The starting design is a nanobody directed at a bacterial SCP2 domain-containing protein, and it has no reliably predicted position on that target. All structures and binding effects here come from computation, not experiment.

Target sequence: MADLSNVKMEELVKGLSKIAKKDVEGKYSFDVTVFDDAGNESLKCGIVFDNGAVEVRDGESGEDDAVLFHIKKGGVETMKAMQIDGLEAAMRFMFDGSIYTTNPAGAEKWFQIFELGEAALEKALS

Starting nanobody: QVQLVESGGGLVQAGGTLKLSCAASGSISSLNGMAWYRQAPGKQRELVASILNFGSTYYADSVKGRFTISKDNAENTLYLRMNSLKPEDTAVYYCKALRFLIDERLDYWGQGTQVTVSS

Predicted complex (target, then binder):
Amino acid sequence: MADLSNVKMEELVKGLSKIAKKDVEGKYSFDVTVFDDAGNESLKCGIVFDNGAVEVRDGESGEDDAVLFHIKKGGVETMKAMQIDGLEAAMRFMFDGSIYTTNPAGAEKWFQIFELGEAALEKALS
Amino acid sequence: QVQLVESGGGLVQAGGTLKLSCAASGSISSLNGMAWYRQAPGKQRELVASILNFGSTYYADSVKGRFTISKDNAENTLYLRMNSLKPEDTAVYYCKALRFLIDERLDYWGQGTQVTVSS
Repeated sequence: MADLSNVKMEELVKGLSKIAKKDVEGKYSFDVTVFDDAGNESLKCGIVFDNGAVEVRDGESGEDDAVLFHIKKGGVETMKAMQIDGLEAAMRFMFDGSIYTTNPAGAEKWFQIFELGEAALEKALS
Repeated sequence: QVQLVESGGGLVQAGGTLKLSCAASGSISSLNGMAWYRQAPGKQRELVASILNFGSTYYADSVKGRFTISKDNAENTLYLRMNSLKPEDTAVYYCKALRFLIDERLDYWGQGTQVTVSS
């Protein structure tokens, strides 16, 4: 059983393949940047979902249509909340400035291609 | 430069219905989303409902099933239909709009419209 109280962002990202929905068709790419409290980049990676398969790339995805997705405040705790509560949490965070994207429609796709909830988060971290 | 003007507030009996409007004007073609907030006397301003350009919506637990947010893109007007109103819904209701730019977020607020629900 994974410990949800002490989650590292890198471990969560590596586990995304475990919670990717296998029956969702299409290719969706994200360029994720996480900022620390000083405003510096603490993690930067590309996430590519391709018909249920997930690849994590260092730095950027390299995909032309990648959705820019920044976690400006709260780091991994913001990401955990979104993976548990889905678009509902993301919309709160978008309006309070905790997350940022130039493509909200594209960013919404994240919550359609990955399993959500505490059980799914435990699965990703296991 | 975005201007937001709310209307439709007023006094209504508990159980009643109101429809709020927020007319947006100015440089509005690239707005990413809009929302309704409310602030009761002595309370912090709270998010009530929001809508993104592509139609996804969010509702606070206290208003789910009673309130409906919608947007008329041709008229650039945000609506909040409020059914089954309760005295605890009494507040000033504010319209908010968001624009995301590269490396910047811009927030725009309306002046507010009063909603008073009598018991």

Residues are numbered sequentially along each chain, not by an antibody scheme. Every mutation is made in the binder, on the best design so far, called the working design.

## Mutant 1: E104P

Would you expect E104P, in CDR3, to destabilise the complex?

Prediction: Yes, it is likely destabilised. Proline removes a negative charge and restricts the backbone, but neither version settles on the target, so no contact explains the decline. E104 stays.

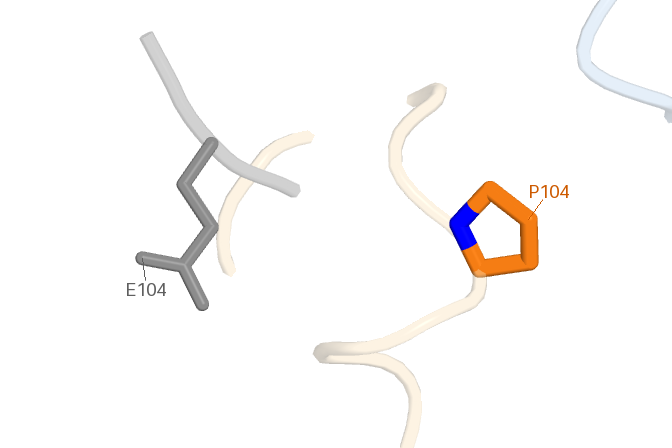
E104P with the old binder laid onto the new pose, the old side chain gray and the new one orange; target residues, blue in these close-ups, are too distant to be drawn here. These views use one predicted model apiece and draw its polar contacts as dashes; some don't hold up in repeat predictions, and the text doesn't count them.

## Mutant 2: G33F, M34Y and L98I

Do G33F and M34Y in CDR1, together with L98I in CDR3, compromise binding?

Prediction: Yes, they do. The mutant adds two aromatic rings and reshapes an aliphatic side chain, and its placement remains uncertain. No single mutation can be blamed, and all three are dropped.

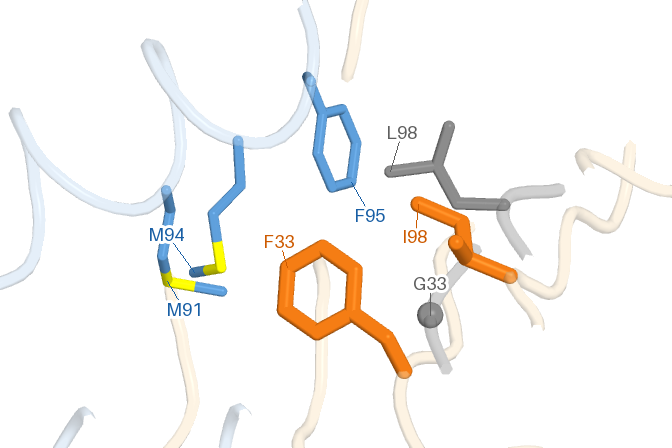
G33F and L98I with target residues M91, M94 and F95.

## Mutant 3: F100T

Should F100T, in CDR3, keep, gain or lose binding?

Prediction: It is likely to lose binding. A large hydrophobic ring gives way to a small polar side chain, which may offer less surface to bury. Without a dependable pose for either version, that is only a guess. The binder keeps F100.

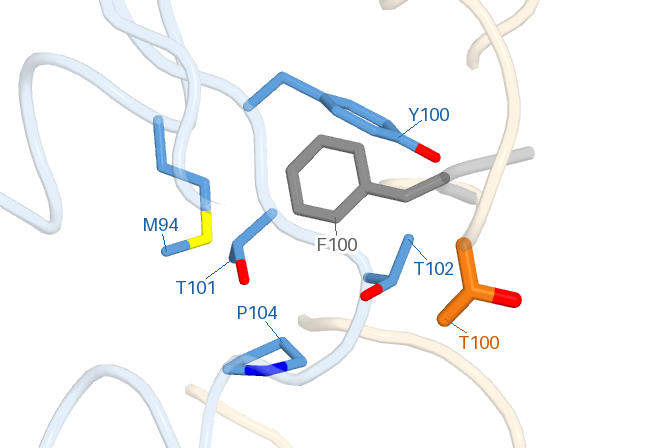
F100T with target residues M94, Y100, T101, T102 and P104.

## Mutant 4: I102P

Is I102P, also in CDR3, an improvement or a regression?

Prediction: An improvement. The binder now takes up a defined position, with its P102 grazing the target's Y100 and T102. Such light contact hardly explains the gain, so proline may instead help by holding the loop in a suitable shape. This becomes the working design.

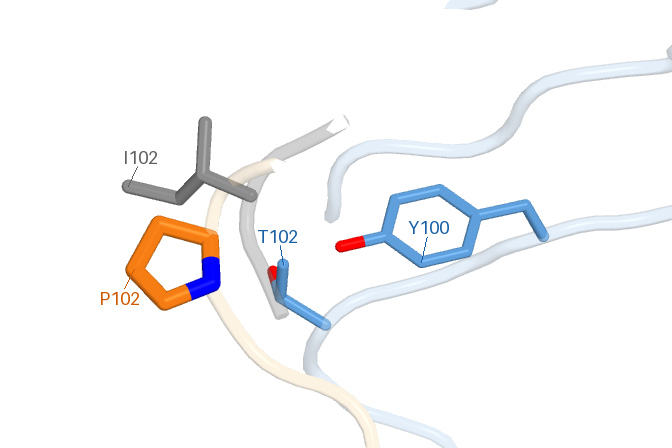
I102P with target residues Y100 and T102.

## Mutant 5: Y58D

Would you expect Y58D, in CDR2, to destabilise the complex?

Prediction: No, it is likely stabilised. The tyrosine rests against the target's E88, M91 and R92. Aspartate keeps those contacts and adds a salt bridge to R92, while the backbone of binder Y59 gains a hydrogen bond to the same arginine.

There are probable costs, since D58 lies near the negative E88 and the binder's framework K64 now approaches the positive R92. However, binder D61 is no longer close to E88. The new bonds to R92 appear to tip the balance, and Y58D is carried forward.

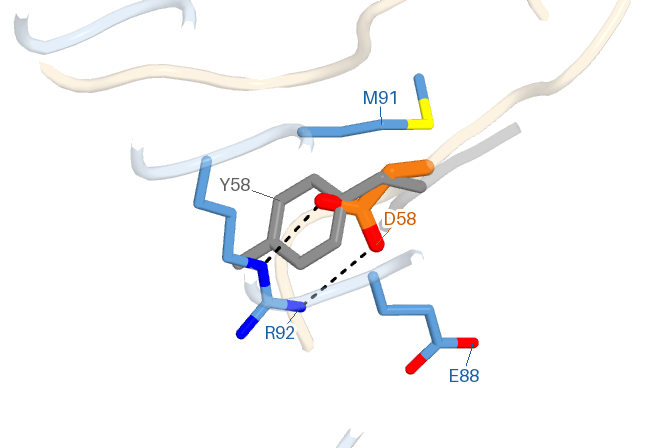
Y58D with target residues E88, M91 and R92.

## Mutant 6: S30D, F54G and L101G

Do S30D in CDR1, F54G in CDR2 and L101G in CDR3 together compromise binding?

Prediction: No, they improve it. Position 30 makes no lasting contact before or after. F54G gives up packing against the target's P104, A105 and E108, while position 101 keeps its backbone hydrogen bond to target Y100.

Elsewhere, binder L52 now meets E108, and the backbone of binder P102 bonds to target Y100. Removing two bulky side chains may let the loops settle better, but the credit cannot be divided. All three mutations join the working design.

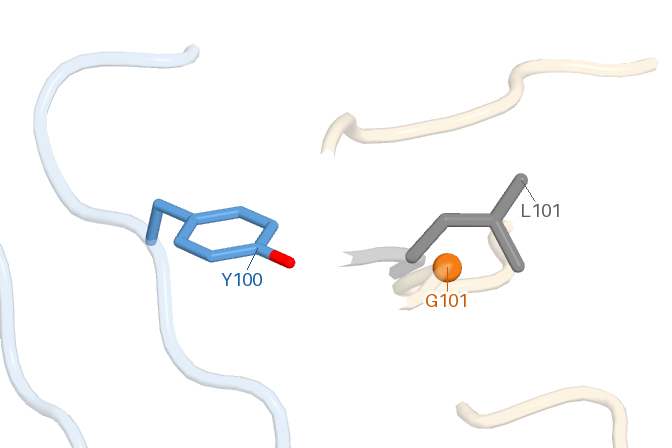
L101G with target residue Y100.

## Mutant 7: F100Y

Should F100Y, in CDR3, keep, gain or lose binding?

Prediction: It is likely to lose binding. The phenylalanine nestles against the target's M94, Y100, T101 and P104. Tyrosine preserves this packing and adds a hydrogen bond to the backbone of M94, so the contacts alone do not account for the loss. Perhaps the bond fails to repay the cost of stripping water from the hydroxyl. With threonine also disfavored, a nonpolar ring seems to suit this site, and F100 stays.

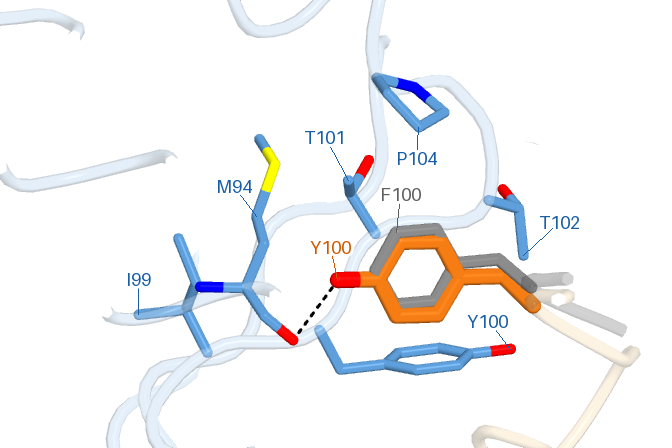
F100Y with target residues M94, I99, Y100, T101, T102 and P104.

## Mutant 8: K96W

Is K96W, at the base of CDR3, an improvement or a regression?

Prediction: A large regression. Lysine lies against the target's F95 and hydrogen bonds to its backbone, using both its hydrocarbon stem and its polar tip. With tryptophan, the binder no longer has a reliable pose. The rigid double ring probably cannot fit the space or reach the same bond. K96 is retained.

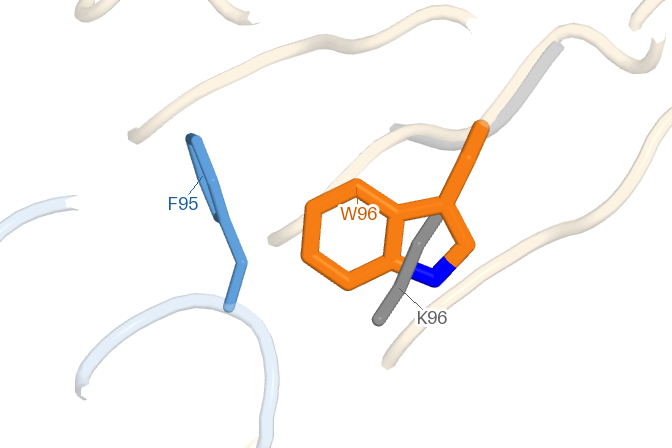
K96W with target residue F95.

## Mutant 9: L98I

Would you expect L98I alone, in CDR3, to destabilise the complex?

Prediction: No, stability likely stays about the same. Leucine contacts the target's F95, and isoleucine contacts both F95 and M94. The two are alike in size and hydrophobicity, which may be all this patch requires. The working design keeps L98.

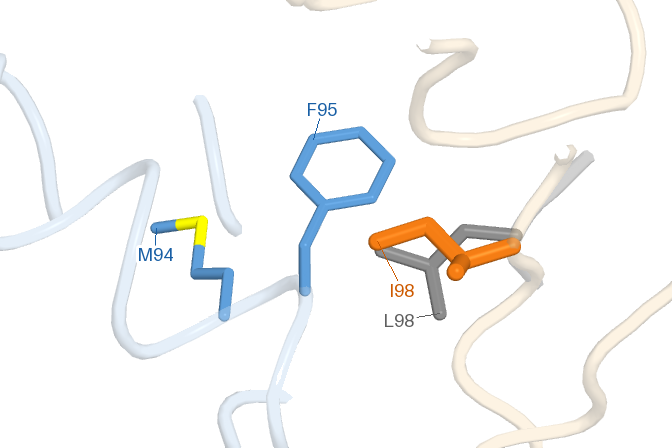
L98I with target residues M94 and F95.

## Mutant 10: N32S

Does N32S, in CDR1, compromise binding?

Prediction: No, it improves it. Asparagine presses against the target's P104, whereas the shorter serine only brushes it. No new bond explains the gain, though withdrawing a polar amide from a nonpolar proline ring may ease the fit. N32S enters the working design.

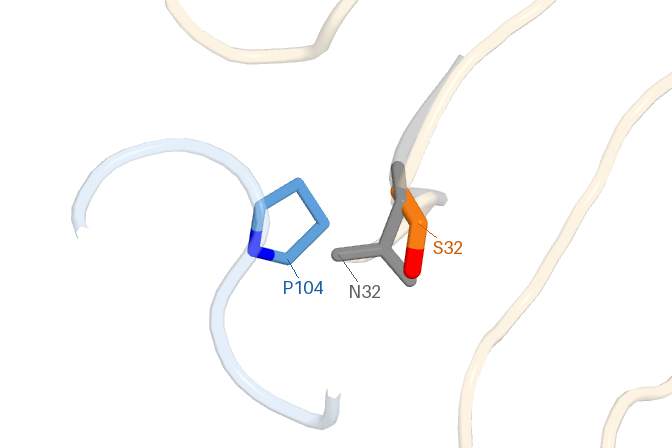
N32S with target residue P104.

## Mutant 11: D58H

Should D58H, in CDR2, keep, gain or lose binding?

Prediction: It is likely to lose a great deal of binding. Histidine still touches the target's E88 and M91, but its contact with R92 is gone, along with the salt bridge and the backbone bond from binder Y59.

Both like-charge pairings disappear, and binder K64 even gains a salt bridge to E88, yet this apparently cannot compensate. Aspartate outperforms both tyrosine and histidine, which points to the value of a negative partner for R92. D58 stays.

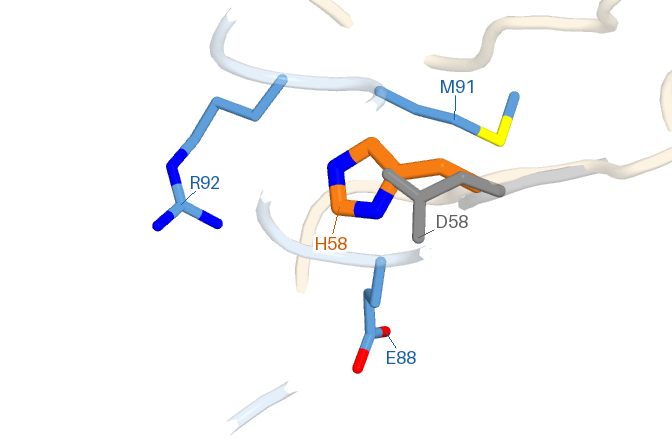
D58H with target residues E88, M91 and R92.

## Mutant 12: G33Q

Is G33Q, in CDR1, an improvement or a regression?

Prediction: A large regression. Glycine just touches the target's F95, and with glutamine the binder's placement becomes uncertain. There is probably little room for a side chain here. The decline of the earlier mutant containing G33F fits that reading, although it does not isolate the cause. G33 is kept.

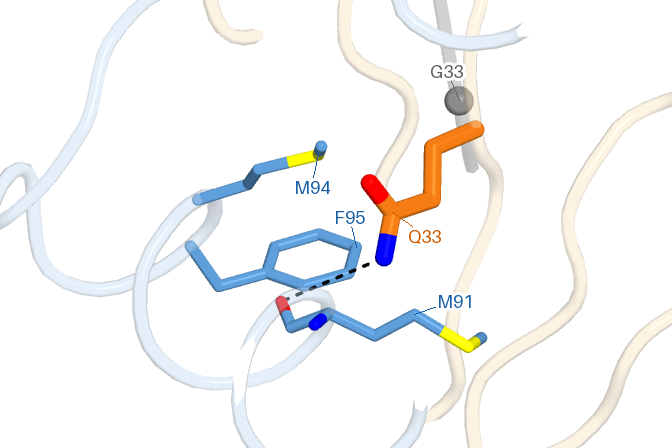
G33Q with target residues M91, M94 and F95.

## Mutant 13: A35L

Would you expect A35L, at the end of CDR1, to destabilise the complex?

Prediction: Yes, it is likely to be greatly destabilised. Alanine's methyl group sits against the target's F95, while the leucine mutant finds no dependable pose. Both residues are hydrophobic, so size is the likely problem, with leucine filling space that F95 needs. A35 remains.

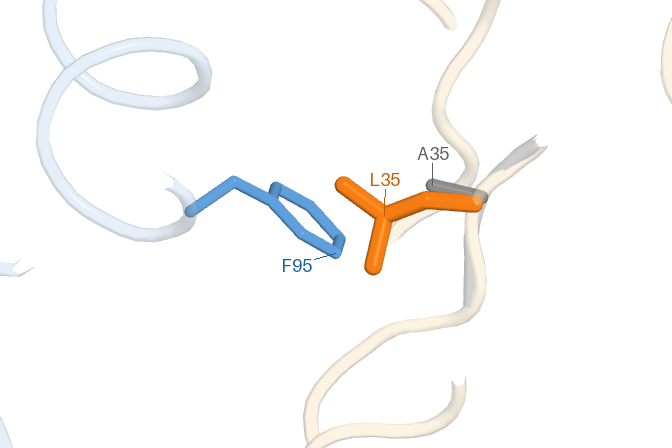
A35L laid onto the earlier design's pose, with target residue F95.

## Mutant 14: D103F

Does D103F, in CDR3, compromise binding?

Prediction: No, it roughly matches the working design. Aspartate skims the target's Y100, and phenylalanine makes a backbone hydrogen bond to it without any packing from its ring. Such different side chains performing alike suggests that this one contributes little. D103 is left in place.

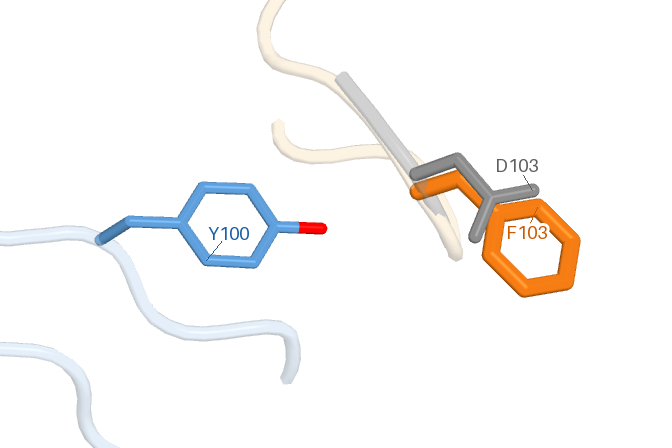
D103F with target residue Y100.

## Mutant 15: G101V

Should G101V, in CDR3, keep, gain or lose binding?

Prediction: It is likely to keep it. Valine makes the same backbone hydrogen bond to target Y100 as glycine, and as leucine does earlier. A second backbone bond to that tyrosine shifts from binder P102 to D103, apparently an even exchange. The main chain seems to do the work here, and G101 stays.

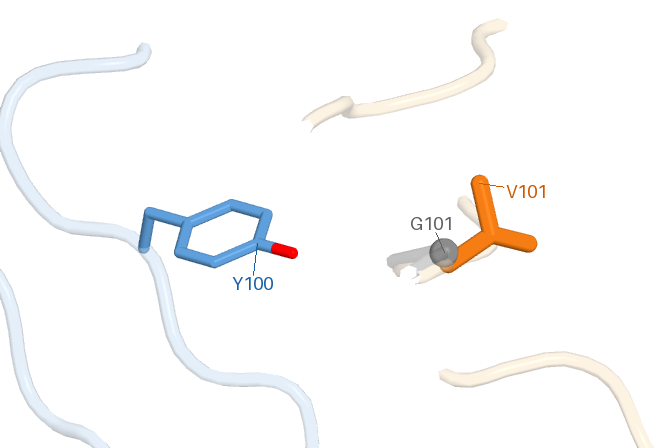
G101V with target residue Y100.

## What the target wants

The best design overall is mutant 10, carrying S30D, N32S, F54G, Y58D, L101G and I102P. It is predicted to bind far better than the starting nanobody, with a confidently modelled interface.

Final nanobody: QVQLVESGGGLVQAGGTLKLSCAASGSISDLSGMAWYRQAPGKQRELVASILNGGSTDYADSVKGRFTISKDNAENTLYLRMNSLKPEDTAVYYCKALRFGPDERLDYWGQGTQVTVSS

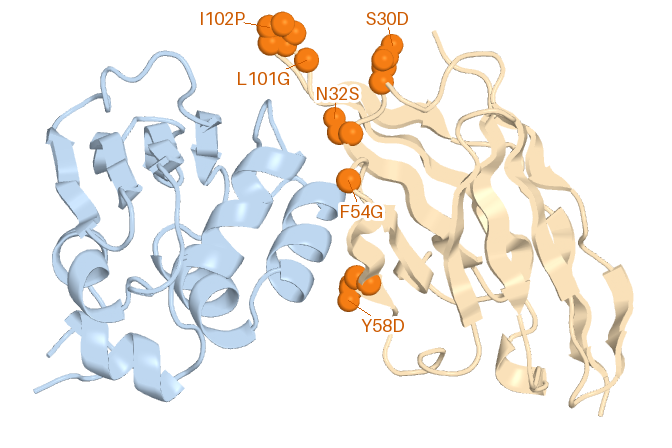
The whole final complex, with the target pale blue, the binder pale orange and side chains that differ from the start as orange spheres.

The modelled interface centres on the target's hydrophobic M91, M94 and F95. Binder A35, S50, K96 and L98 surround F95, and L52 covers M91 and M94. Polar contacts secure this patch, with binder K96 and R105 bonding to the target backbone and S56 to the target's E108.

The predictions favor leaving room for the target's F95, with glycine at binder position 33, alanine at 35, a slender lysine at 96 and either leucine or isoleucine at 98. They also favor aspartate at 58 to pair with target R92, phenylalanine at 100 and a small serine at 32 beside target P104. In CDR3, they favor proline at 102 and a backbone that can bond to target Y100, while the side chains at 101 and 103 appear more forgiving.

The changes they disfavor most are added bulk at binder positions 33, 35 or 96 and loss of the salt bridge to R92, followed by a hydroxyl-bearing side chain at 100.